Scientist: An arginine juts from a helix of the ferric uptake regulation protein of Pseudomonadota, right against the CDR3 loop of our nanobody.

The target sequence is MMDKSTSRATAPHDHSHCQSEALTRAEALCDERGVRLTPLRRKVLELIWNSHKPVGAYAILDHLREGDRGAAPPTVYRALDFLLENGLIHKLESLNAFIGCDHPEDRHVSQFLICTKCGSAVEIQDPAISSAVRKSASSAGFTVSRLTIELQGLCPNCAGAA

The starting binder is QVQLQESGGGLVQAGGSLRLSCAASGSNLSRYAFGWYRQAPGKEREFVAGISRFGVIIYADSVKGRFTISRDNDTVYLQMNSLKPEDTAVYYCAADRFGLDSDSSEYEYWGQGTQVTVSS

Backbone model:
């Protein structure tokens, strides 16, 4: 059973204990694929995983410039494009921001739960959702080439007394 | 190989607007990132705006809020509003494909440039 143990809508603070594992997994995957996770690419991935909220390109650039004032904008989006191409991060289209990918090795479709109050974002991978959407498209004779599913709402913490 | 041709430069008064175009030709252009650079006389070439292969956009601080980069298939645009005399420069379109091993900020292909002159 590859289903994760719980909590598809849990608060994103739980991602912080997985940061070290995610970076190690990314290094292994890059080695397997024959691509280089350079120190800069690793640093950008680390910045995205360190954040409990989705991270935009400007925030990444600003942070890199704190350590190297010569960091240039093309360097940032080259790193982001590398990480996107290799499935190590996701772009959240509605936020124009990035989060780490929990399952970079399998390339399955993920669903994203975005809290409109606190800004947290959680990746879930529910095959029932993906199957239903693909079945509906197939019944209409539609060939799916790209599938992105983002849900906006309230996380458990923000949904409190409501 | 990729070839880039800029157009849309000219003379404009401060506060005015210009729209630059960069026509790209070549194969697999969807795998390329594009950028605009400018070079004023006696100065180093500087980054103005970029749009990545996956649609990530970054502007230089000096133009943020005034310039807009966009892409429509094989043409990249730079809409320049609220122009200032210090925007006077030759503007270059640049393109780069994600190749083997590139943390470099340098682009592989360059256009010939188009002059923008902003009079006070």
């Amino acid at each position: 059973m590859m289903d994760k143990s719980t909590s598809r809508a849990t608060a994103p603070h739980d991602h912080s204990h997985c940061q070290s594992e995610a970076l190690t997994r990314a290094e292994a995957l890059c080695d397997e694929r024959g691509v280089r996770l350079t120190p800069l690419r690793r640093k950008v991935l680390e910045l995205i995983w360190n954040s409990h909220k989705p991270v935009g390109a400007y925030a990444i650039l600003d942070h890199l410039r704190e350590g190297d004032r010569g960091a240039a904008p093309p360097t940032v989006y080259r790193a982001l494009d590398f990480l996107l191409e290799n499935g190590l991060i996701h772009k959240l289209e509605s936020l124009n921001a990035f989060i780490g990918c929990d399952h970079p090795e399998d390339r399955h479709v993920s669903q994203f739960l975005i809290c409109t109050k606190c800004g947290s974002a959680v990746e879930i991978q529910d095959p029932a959702i993906s199957s239903a959407v693909r079945k509906s498209a197939s019944s209409a004779g539609f060939t799916v080439s790209r599938l992105t599913i983002e849900l906006q709402g309230l996380c458990p913490n923000c949904a409190g007394a409501a | 190989q990729v070839q880039l041709q800029e157009s849309g430069g000219g003379l404009v008064q401060a506060g005015g607007s210009l729209r630059l175009s960069c026509a790209a030709s070549g194969s697999n252009l969807s795998r390329y990132a594009f950028g605009w650079y400018r070079q004023a006389p006696g100065k180093e070439r500087e980054f103005v705006a970029g749009i990545s292969r996956f649609g990530v956009i970054i502007y230089a601080d000096s133009v943020k809020g005034r310039f807009t980069i966009s892409r429509d298939n094989d043409t990249v645009y730079l809409q320049m509003n609220s122009l200032k005399p210090e925007d006077t420069a030759v503007y270059y379109c640049a393109a780069d494909r994600f190749g083997l091993d590139s943390d470099s900020s340098e682009y592989e292909y360059w256009g010939q440039g188009t002059q923008v002159t902003v009079s006070s």

What surrounds that arginine?

Colleague: It is the target's Arg78, numbering each chain sequentially rather than by an antibody scheme. With Arg41 it forms a positive patch facing CDR3. The binder's CDR2 covers the target's Tyr77, Leu80 and Leu84 and meets the acidic Asp81 and Glu85. All structures and binding effects here are predictions, with no binder made or tested. Each candidate is compared with the reference, the best design so far.

Scientist: Is changing the binder's aspartate 103 to valine, in CDR3, predicted to weaken the interaction?

Colleague: Yes, greatly. Asp103 lies against the target's Leu40 and forms a salt bridge with Arg41. Valine offers that arginine nothing polar, which may contribute, but the candidate has no reliable pose to inspect.

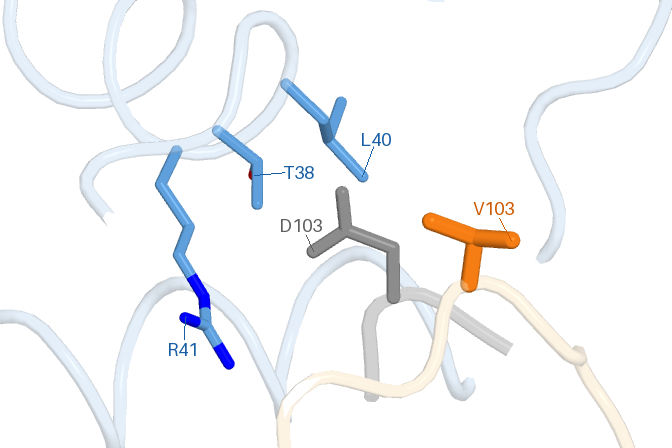
Aspartate 103 to valine near the target's Thr38, Leu40 and Arg41, with the old side chain gray, the new one orange and target residues blue. Throughout, dashed lines are the polar contacts of just the one model drawn; the text counts only contacts that most of the models share.

Scientist: Do aspartate 96 to glycine and aspartate 103 to serine, both in CDR3, reduce predicted binding?

Colleague: Yes, they reduce it. The salt bridges to the target's Arg78 and Arg41 disappear. Ser103 hydrogen-bonds to Arg78 through backbone, apparently too little compensation, though the replacements' effects cannot be separated.

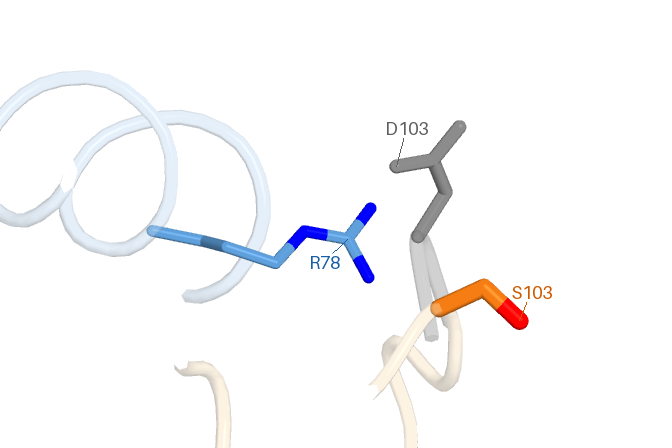
Aspartate 103 to serine by the target's Arg78, with the old binder laid onto the new pose.

Scientist: Do isoleucine 58 to threonine in CDR2 and aspartate 103 to threonine give better predicted affinity?

Colleague: No, far poorer. The binder's Ile58 nestles among the target's Ala57, Pro73, Val76 and Tyr77, a greasy spot that may not suit smaller, polar threonine. With Asp103 also gone and no dependable pose, that remains a guess.

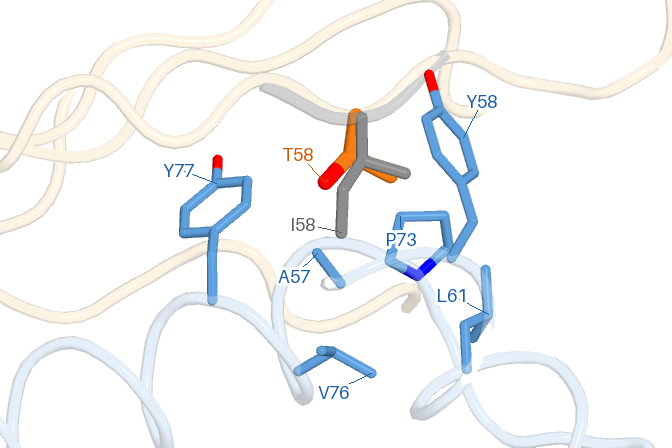
Isoleucine 58 to threonine, laid onto the earlier pose, near the target's Ala57, Pro73, Val76 and Tyr77.

Scientist: Does aspartate 101 to threonine, in CDR3, weaken the modelled interaction?

Colleague: Yes, severely, and no trustworthy pose emerges. The binder's Asp101 has no stable target contact, so contacts don't explain this. Its charge might help near the target's arginines.

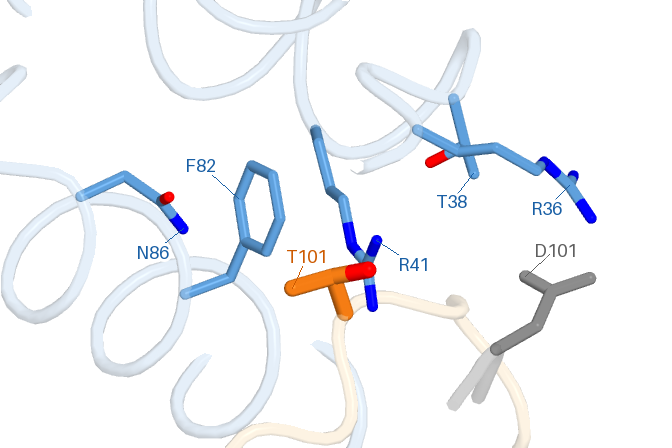
Aspartate 101 to threonine, laid onto the earlier pose, near the target's Arg36, Thr38 and Arg41.

Scientist: Should we expect less binding from arginine 53 to lysine in CDR2 with aspartate 103 to tyrosine?

Colleague: Yes, much less is predicted. The binder's Arg53 pairs with the target's Glu85 and makes a backbone hydrogen bond to Asp81. Lysine keeps the charge, while tyrosine brings neutral bulk where Asp103 meets Arg41. The pose is too uncertain to implicate either.

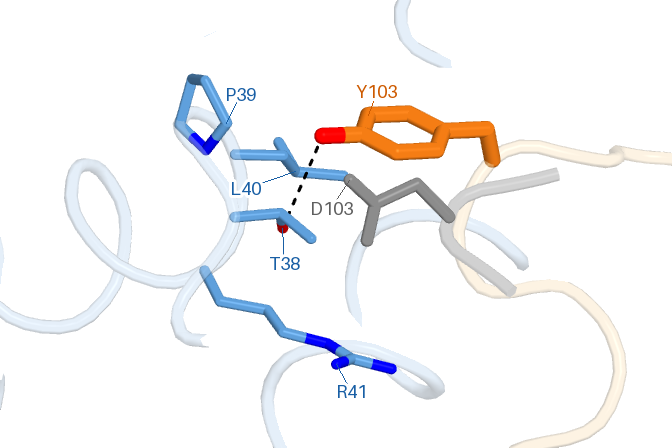
Aspartate 103 to tyrosine near the target's Thr38, Leu40 and Arg41.

Scientist: Is computed affinity better with aspartate 101 to asparagine and serine 102 to threonine, in CDR3?

Colleague: No, it is much poorer, without a credible pose. The binder's Ser102 only grazes the target's Arg41 and Arg78. Asparagine keeps aspartate's shape without its charge, which fits a role for charge at 101, but the threonine could also matter.

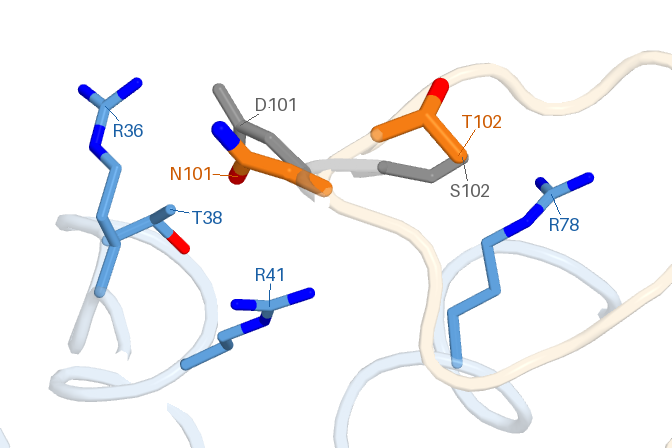
Serine 102 to threonine and aspartate 101 to asparagine near the target's Arg36, Arg41 and Arg78.

Scientist: Do arginine 53 to tyrosine and aspartate 103 to threonine weaken the predicted interaction?

Colleague: No, it is essentially unaffected, and the reference stays. The salt bridges to the target's Glu85 and Arg41 go, but Tyr53 keeps the backbone bond to Asp81, and the binder's Phe98 gains contact with Glu85, perhaps compensating. So Asp103 is not indispensable in every setting.

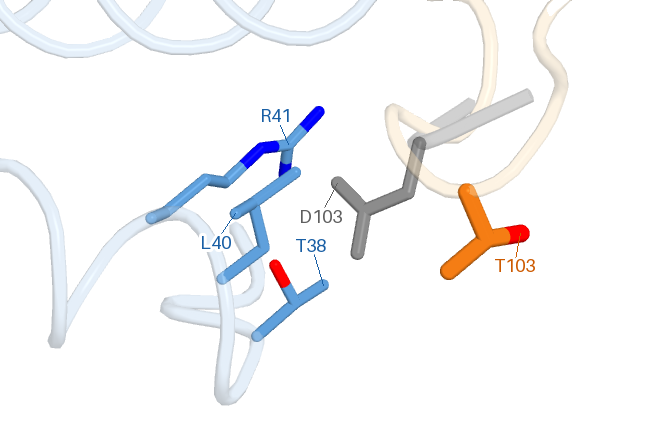
Aspartate 103 to threonine near the target's Thr38, Leu40 and Arg41.

Scientist: Do phenylalanine 54 to tyrosine and tyrosine 59 to arginine, in CDR2, reduce modelled binding?

Colleague: Yes, sharply. The binder's Phe54 rests on the target's Asp81, Leu84 and Glu85, and its Tyr59 on the target's Tyr58. Adding a hydroxyl or trading a ring for a charge could disturb that packing, but no convincing pose shows which.

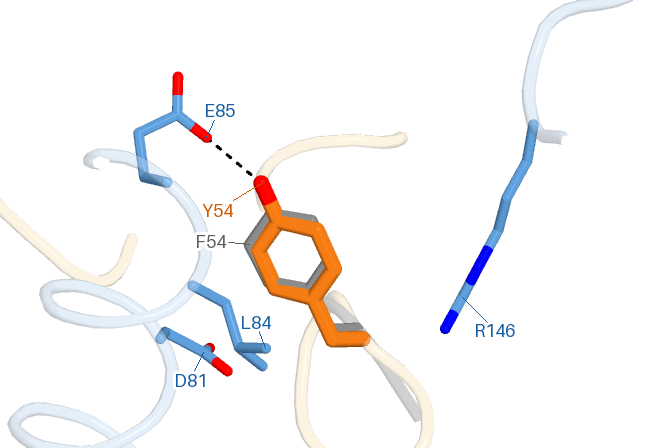
Phenylalanine 54 to tyrosine near the target's Asp81, Leu84 and Glu85.

Scientist: Do phenylalanine 34 to methionine in CDR1 and isoleucine 58 to leucine give better predicted affinity?

Colleague: Yes, better, and this pair enters the reference. The binder's position 34 just brushes the target's Tyr77 either way. Leu58 keeps isoleucine's contacts and also reaches the target's Tyr58, suggesting a better hydrophobic fit, though neither replacement is isolated. The binder's Asp101 gains a backbone bond to Arg36, while Phe54 loses one to Lys91.

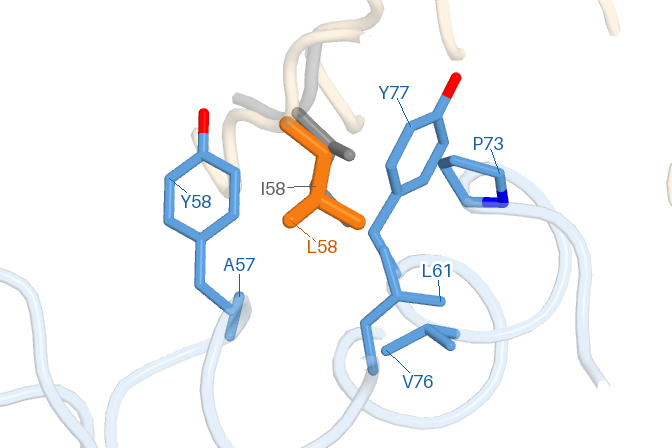
Isoleucine 58 to leucine among the target's Ala57, Tyr58, Pro73, Val76 and Tyr77.

Scientist: Is serine 105 to glutamate, in CDR3, expected to weaken the interaction?

Colleague: Yes, the prediction is weaker. The binder's Ser105 sits against the target's Pro74, whereas glutamate only skims it and its neighbours, and Asp101's bond to Arg36 is lost. An acid probably gains little here without a positive partner.

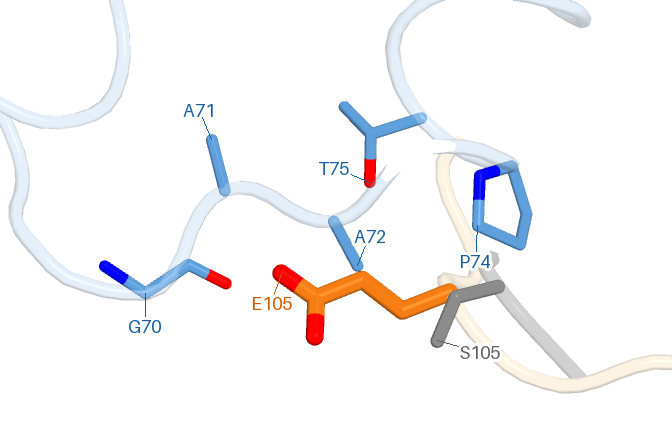
Serine 105 to glutamate near the target's Gly70, Ala72, Pro74 and Thr75.

Scientist: Do aspartate 96 to phenylalanine and phenylalanine 98 to arginine, in CDR3, reduce predicted binding?

Colleague: Yes, by a lot. The binder's Phe96 still touches the target's Arg78 but cannot form a salt bridge. Position 98 leaves the target's Asp81 and puts a positive charge near Arg41, where repulsion is likely. The binder's Tyr107 also loses its hold on Pro74 and Tyr77.

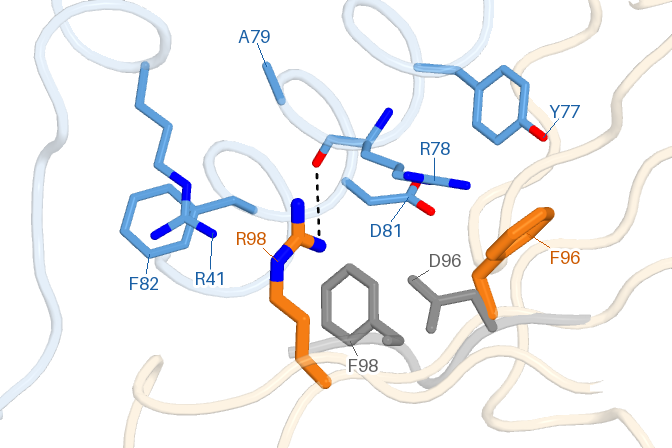
Phenylalanine 98 to arginine and aspartate 96 to phenylalanine near the target's Arg41, Arg78 and Asp81, with the old binder laid onto the new pose.

Scientist: Is modelled affinity better with serine 102 to glycine and aspartate 103 to asparagine?

Colleague: No, far poorer. In this reference, the binder's Asp103 hydrogen-bonds to the target's Thr38 besides meeting Leu40 and Arg41, and asparagine keeps none of that. Gly102 makes only glancing contact. Lost charge and a floppier loop could both contribute.

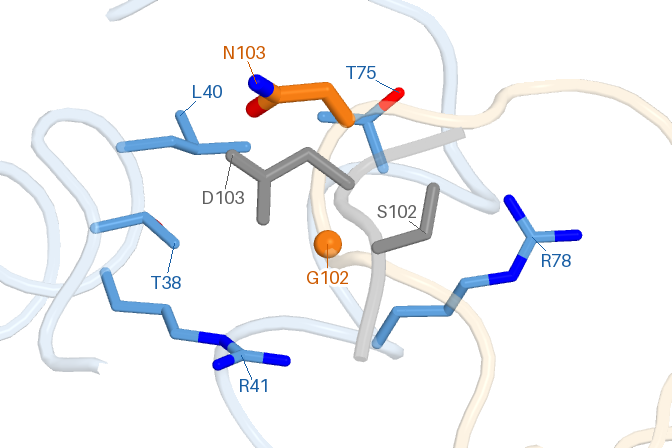
Aspartate 103 to asparagine and serine 102 to glycine near the target's Thr38, Leu40, Arg41 and Thr75.

Scientist: Does aspartate 101 to tyrosine weaken the computed interaction?

Colleague: Yes, it weakens it. The backbone bond to the target's Arg36 goes, and the ring hardly reaches Arg41. Like threonine and asparagine, tyrosine is neutral, so this position seems to prefer an acid.

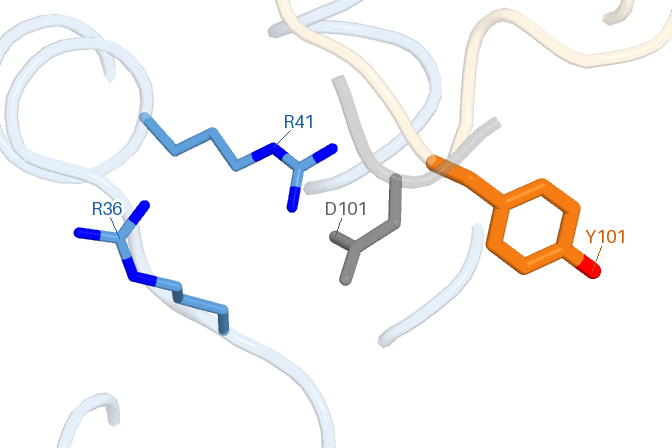
Aspartate 101 to tyrosine near the target's Arg36 and Arg41.

Scientist: Does aspartate 96 to valine reduce predicted binding?

Colleague: Yes, it falls. A salt bridge with the target's Arg78 becomes a faint touch, and the binder's Tyr107 loses its hydrogen bond to Tyr77. Alone, this replacement supports a preference for negative charge at 96.

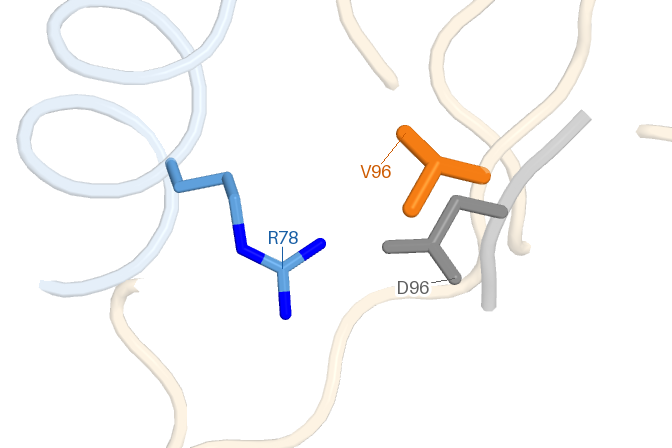
Aspartate 96 to valine beside the target's Arg78.

Scientist: Do glycine 99 to arginine and leucine 100 to serine, in CDR3, give better expected affinity?

Colleague: Yes, the prediction improves, and both join the reference. The binder's Leu100 scarcely meets the target's Arg41, whereas Ser100 makes a backbone hydrogen bond to it. Arg99 adds only marginal contact with Arg41 and Arg78, despite sharing their charge. The loop may settle better, but credit belongs to the pair.

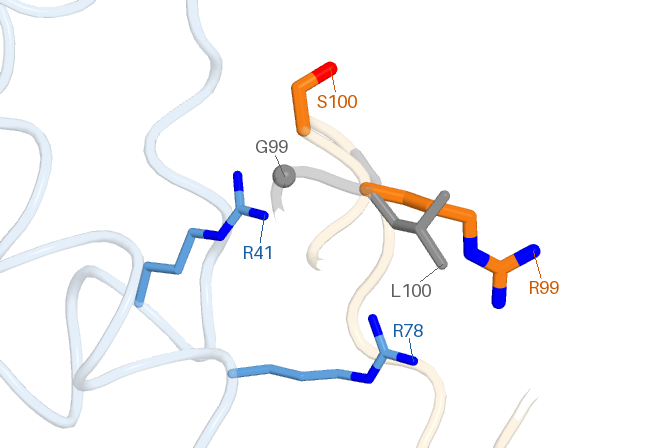
Leucine 100 to serine and glycine 99 to arginine near the target's Arg41 and Arg78.

Scientist: Does serine 105 to phenylalanine weaken the modelled interaction?

Colleague: No, it is about unchanged, so serine stays. The ring extends contact from the target's Pro74 to Ala72 and Arg78. Meanwhile the binder's Leu58 loses contact with Tyr77 and its Ala33 gains it, so the changes may cancel.

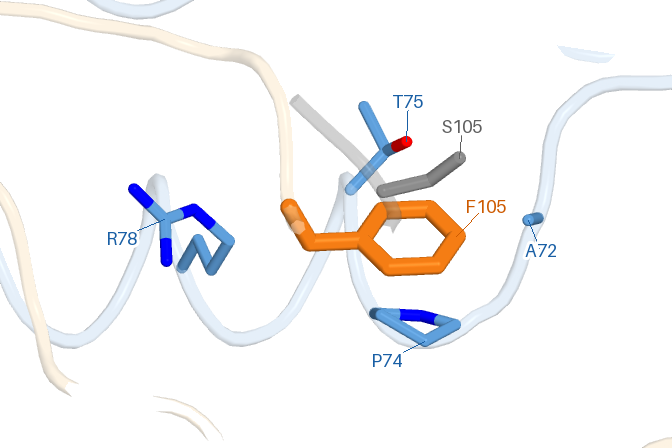
Serine 105 to phenylalanine near the target's Ala72, Pro74 and Arg78.

Scientist: Does valine 56 to isoleucine, in CDR2, reduce predicted binding?

Colleague: No, it increases it, making this the reference. Both side chains lie against the target's Tyr77, Leu80 and Phe98, and the extra carbon plausibly fills that hydrophobic patch better. The binder's own Phe98 gains contact with Pro74, while its Gly55 loses a backbone bond to Lys91.

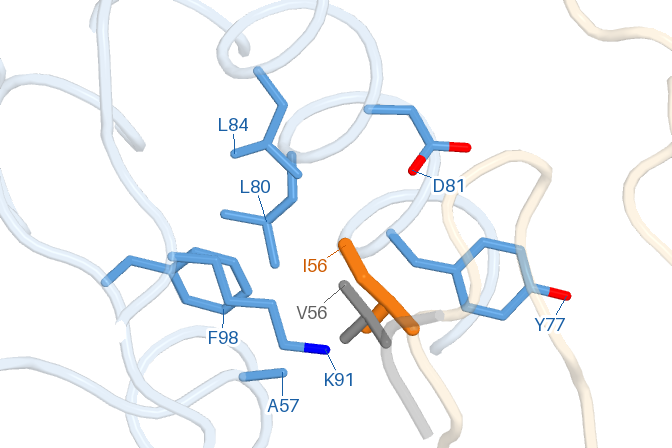
Valine 56 to isoleucine among the target's Tyr77, Leu80 and Phe98.

Scientist: Do arginine 53 to asparagine and, in CDR3, serine 104 to glutamate give better computed affinity?

Colleague: No, poorer. Both positions keep their backbone bonds, to the target's Asp81 and Arg78 respectively, but the Glu85 salt bridge goes. The binder's Phe98 and Ser105 also leave Pro74, although Asp96 gains a bridge to Arg78. Since tyrosine at 53 is tolerated in another pairing, losing arginine may not be the whole explanation.

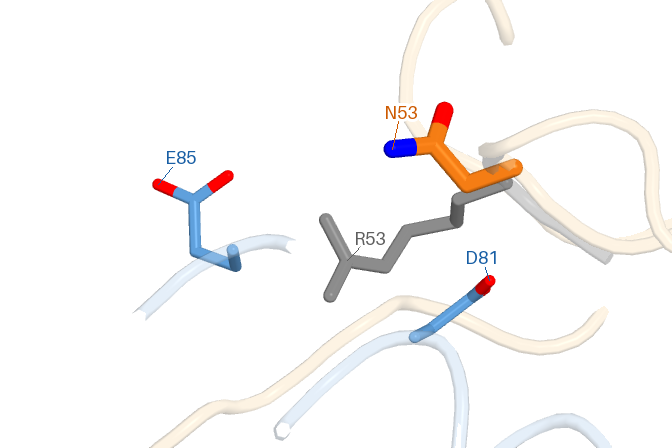
Arginine 53 to asparagine near the target's Asp81 and Glu85.

Scientist: Which design comes out best overall?

Colleague: The one with phenylalanine 34 to methionine, valine 56 to isoleucine, isoleucine 58 to leucine, glycine 99 to arginine and leucine 100 to serine. It is predicted to bind far better than the start, with a confidently modelled interface.

Its sequence is QVQLQESGGGLVQAGGSLRLSCAASGSNLSRYAMGWYRQAPGKEREFVAGISRFGIILYADSVKGRFTISRDNDTVYLQMNSLKPEDTAVYYCAADRFRSDSDSSEYEYWGQGTQVTVSS

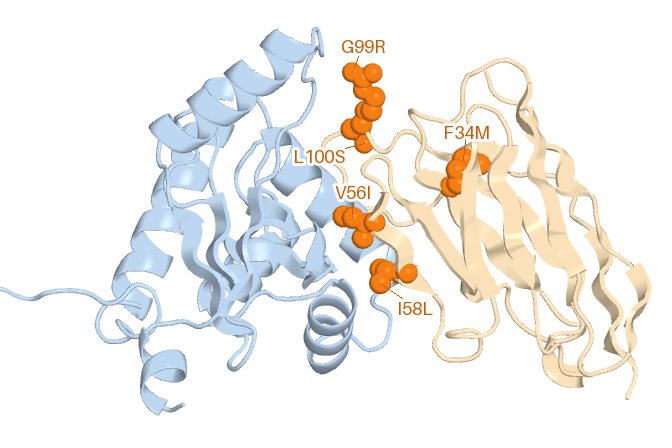
The whole final complex, with the target pale blue, the binder pale orange and side chains differing from the start as orange spheres.

Scientist: So what does this target want from a binder?

Colleague: The predictions favor hydrophobic CDR2 side chains around the target's Tyr77: isoleucine at 56 and, within its pairing, leucine at 58. They favor keeping the binder's Phe54 against Leu84 and its Arg53 opposite Glu85, though that salt bridge can be traded. The binder's Phe47, Phe98 and Tyr107 cover Pro74, with Tyr107 also hydrogen-bonding to Tyr77.

Opposite the target's arginines, they favor an acidic, polar CDR3. The binder's Asp101 and Asp103 pair with Arg41, and serines 100, 102 and 104 make backbone bonds with Arg78. Asp96 is worth keeping too, although its salt bridge is not steady in the final model.

They disfavor neutralizing those aspartates and putting glutamate at 105, while extra bulk there brings no gain. Less certainly, because these come only in pairs, they disfavor threonine at 58 and arginine at 98.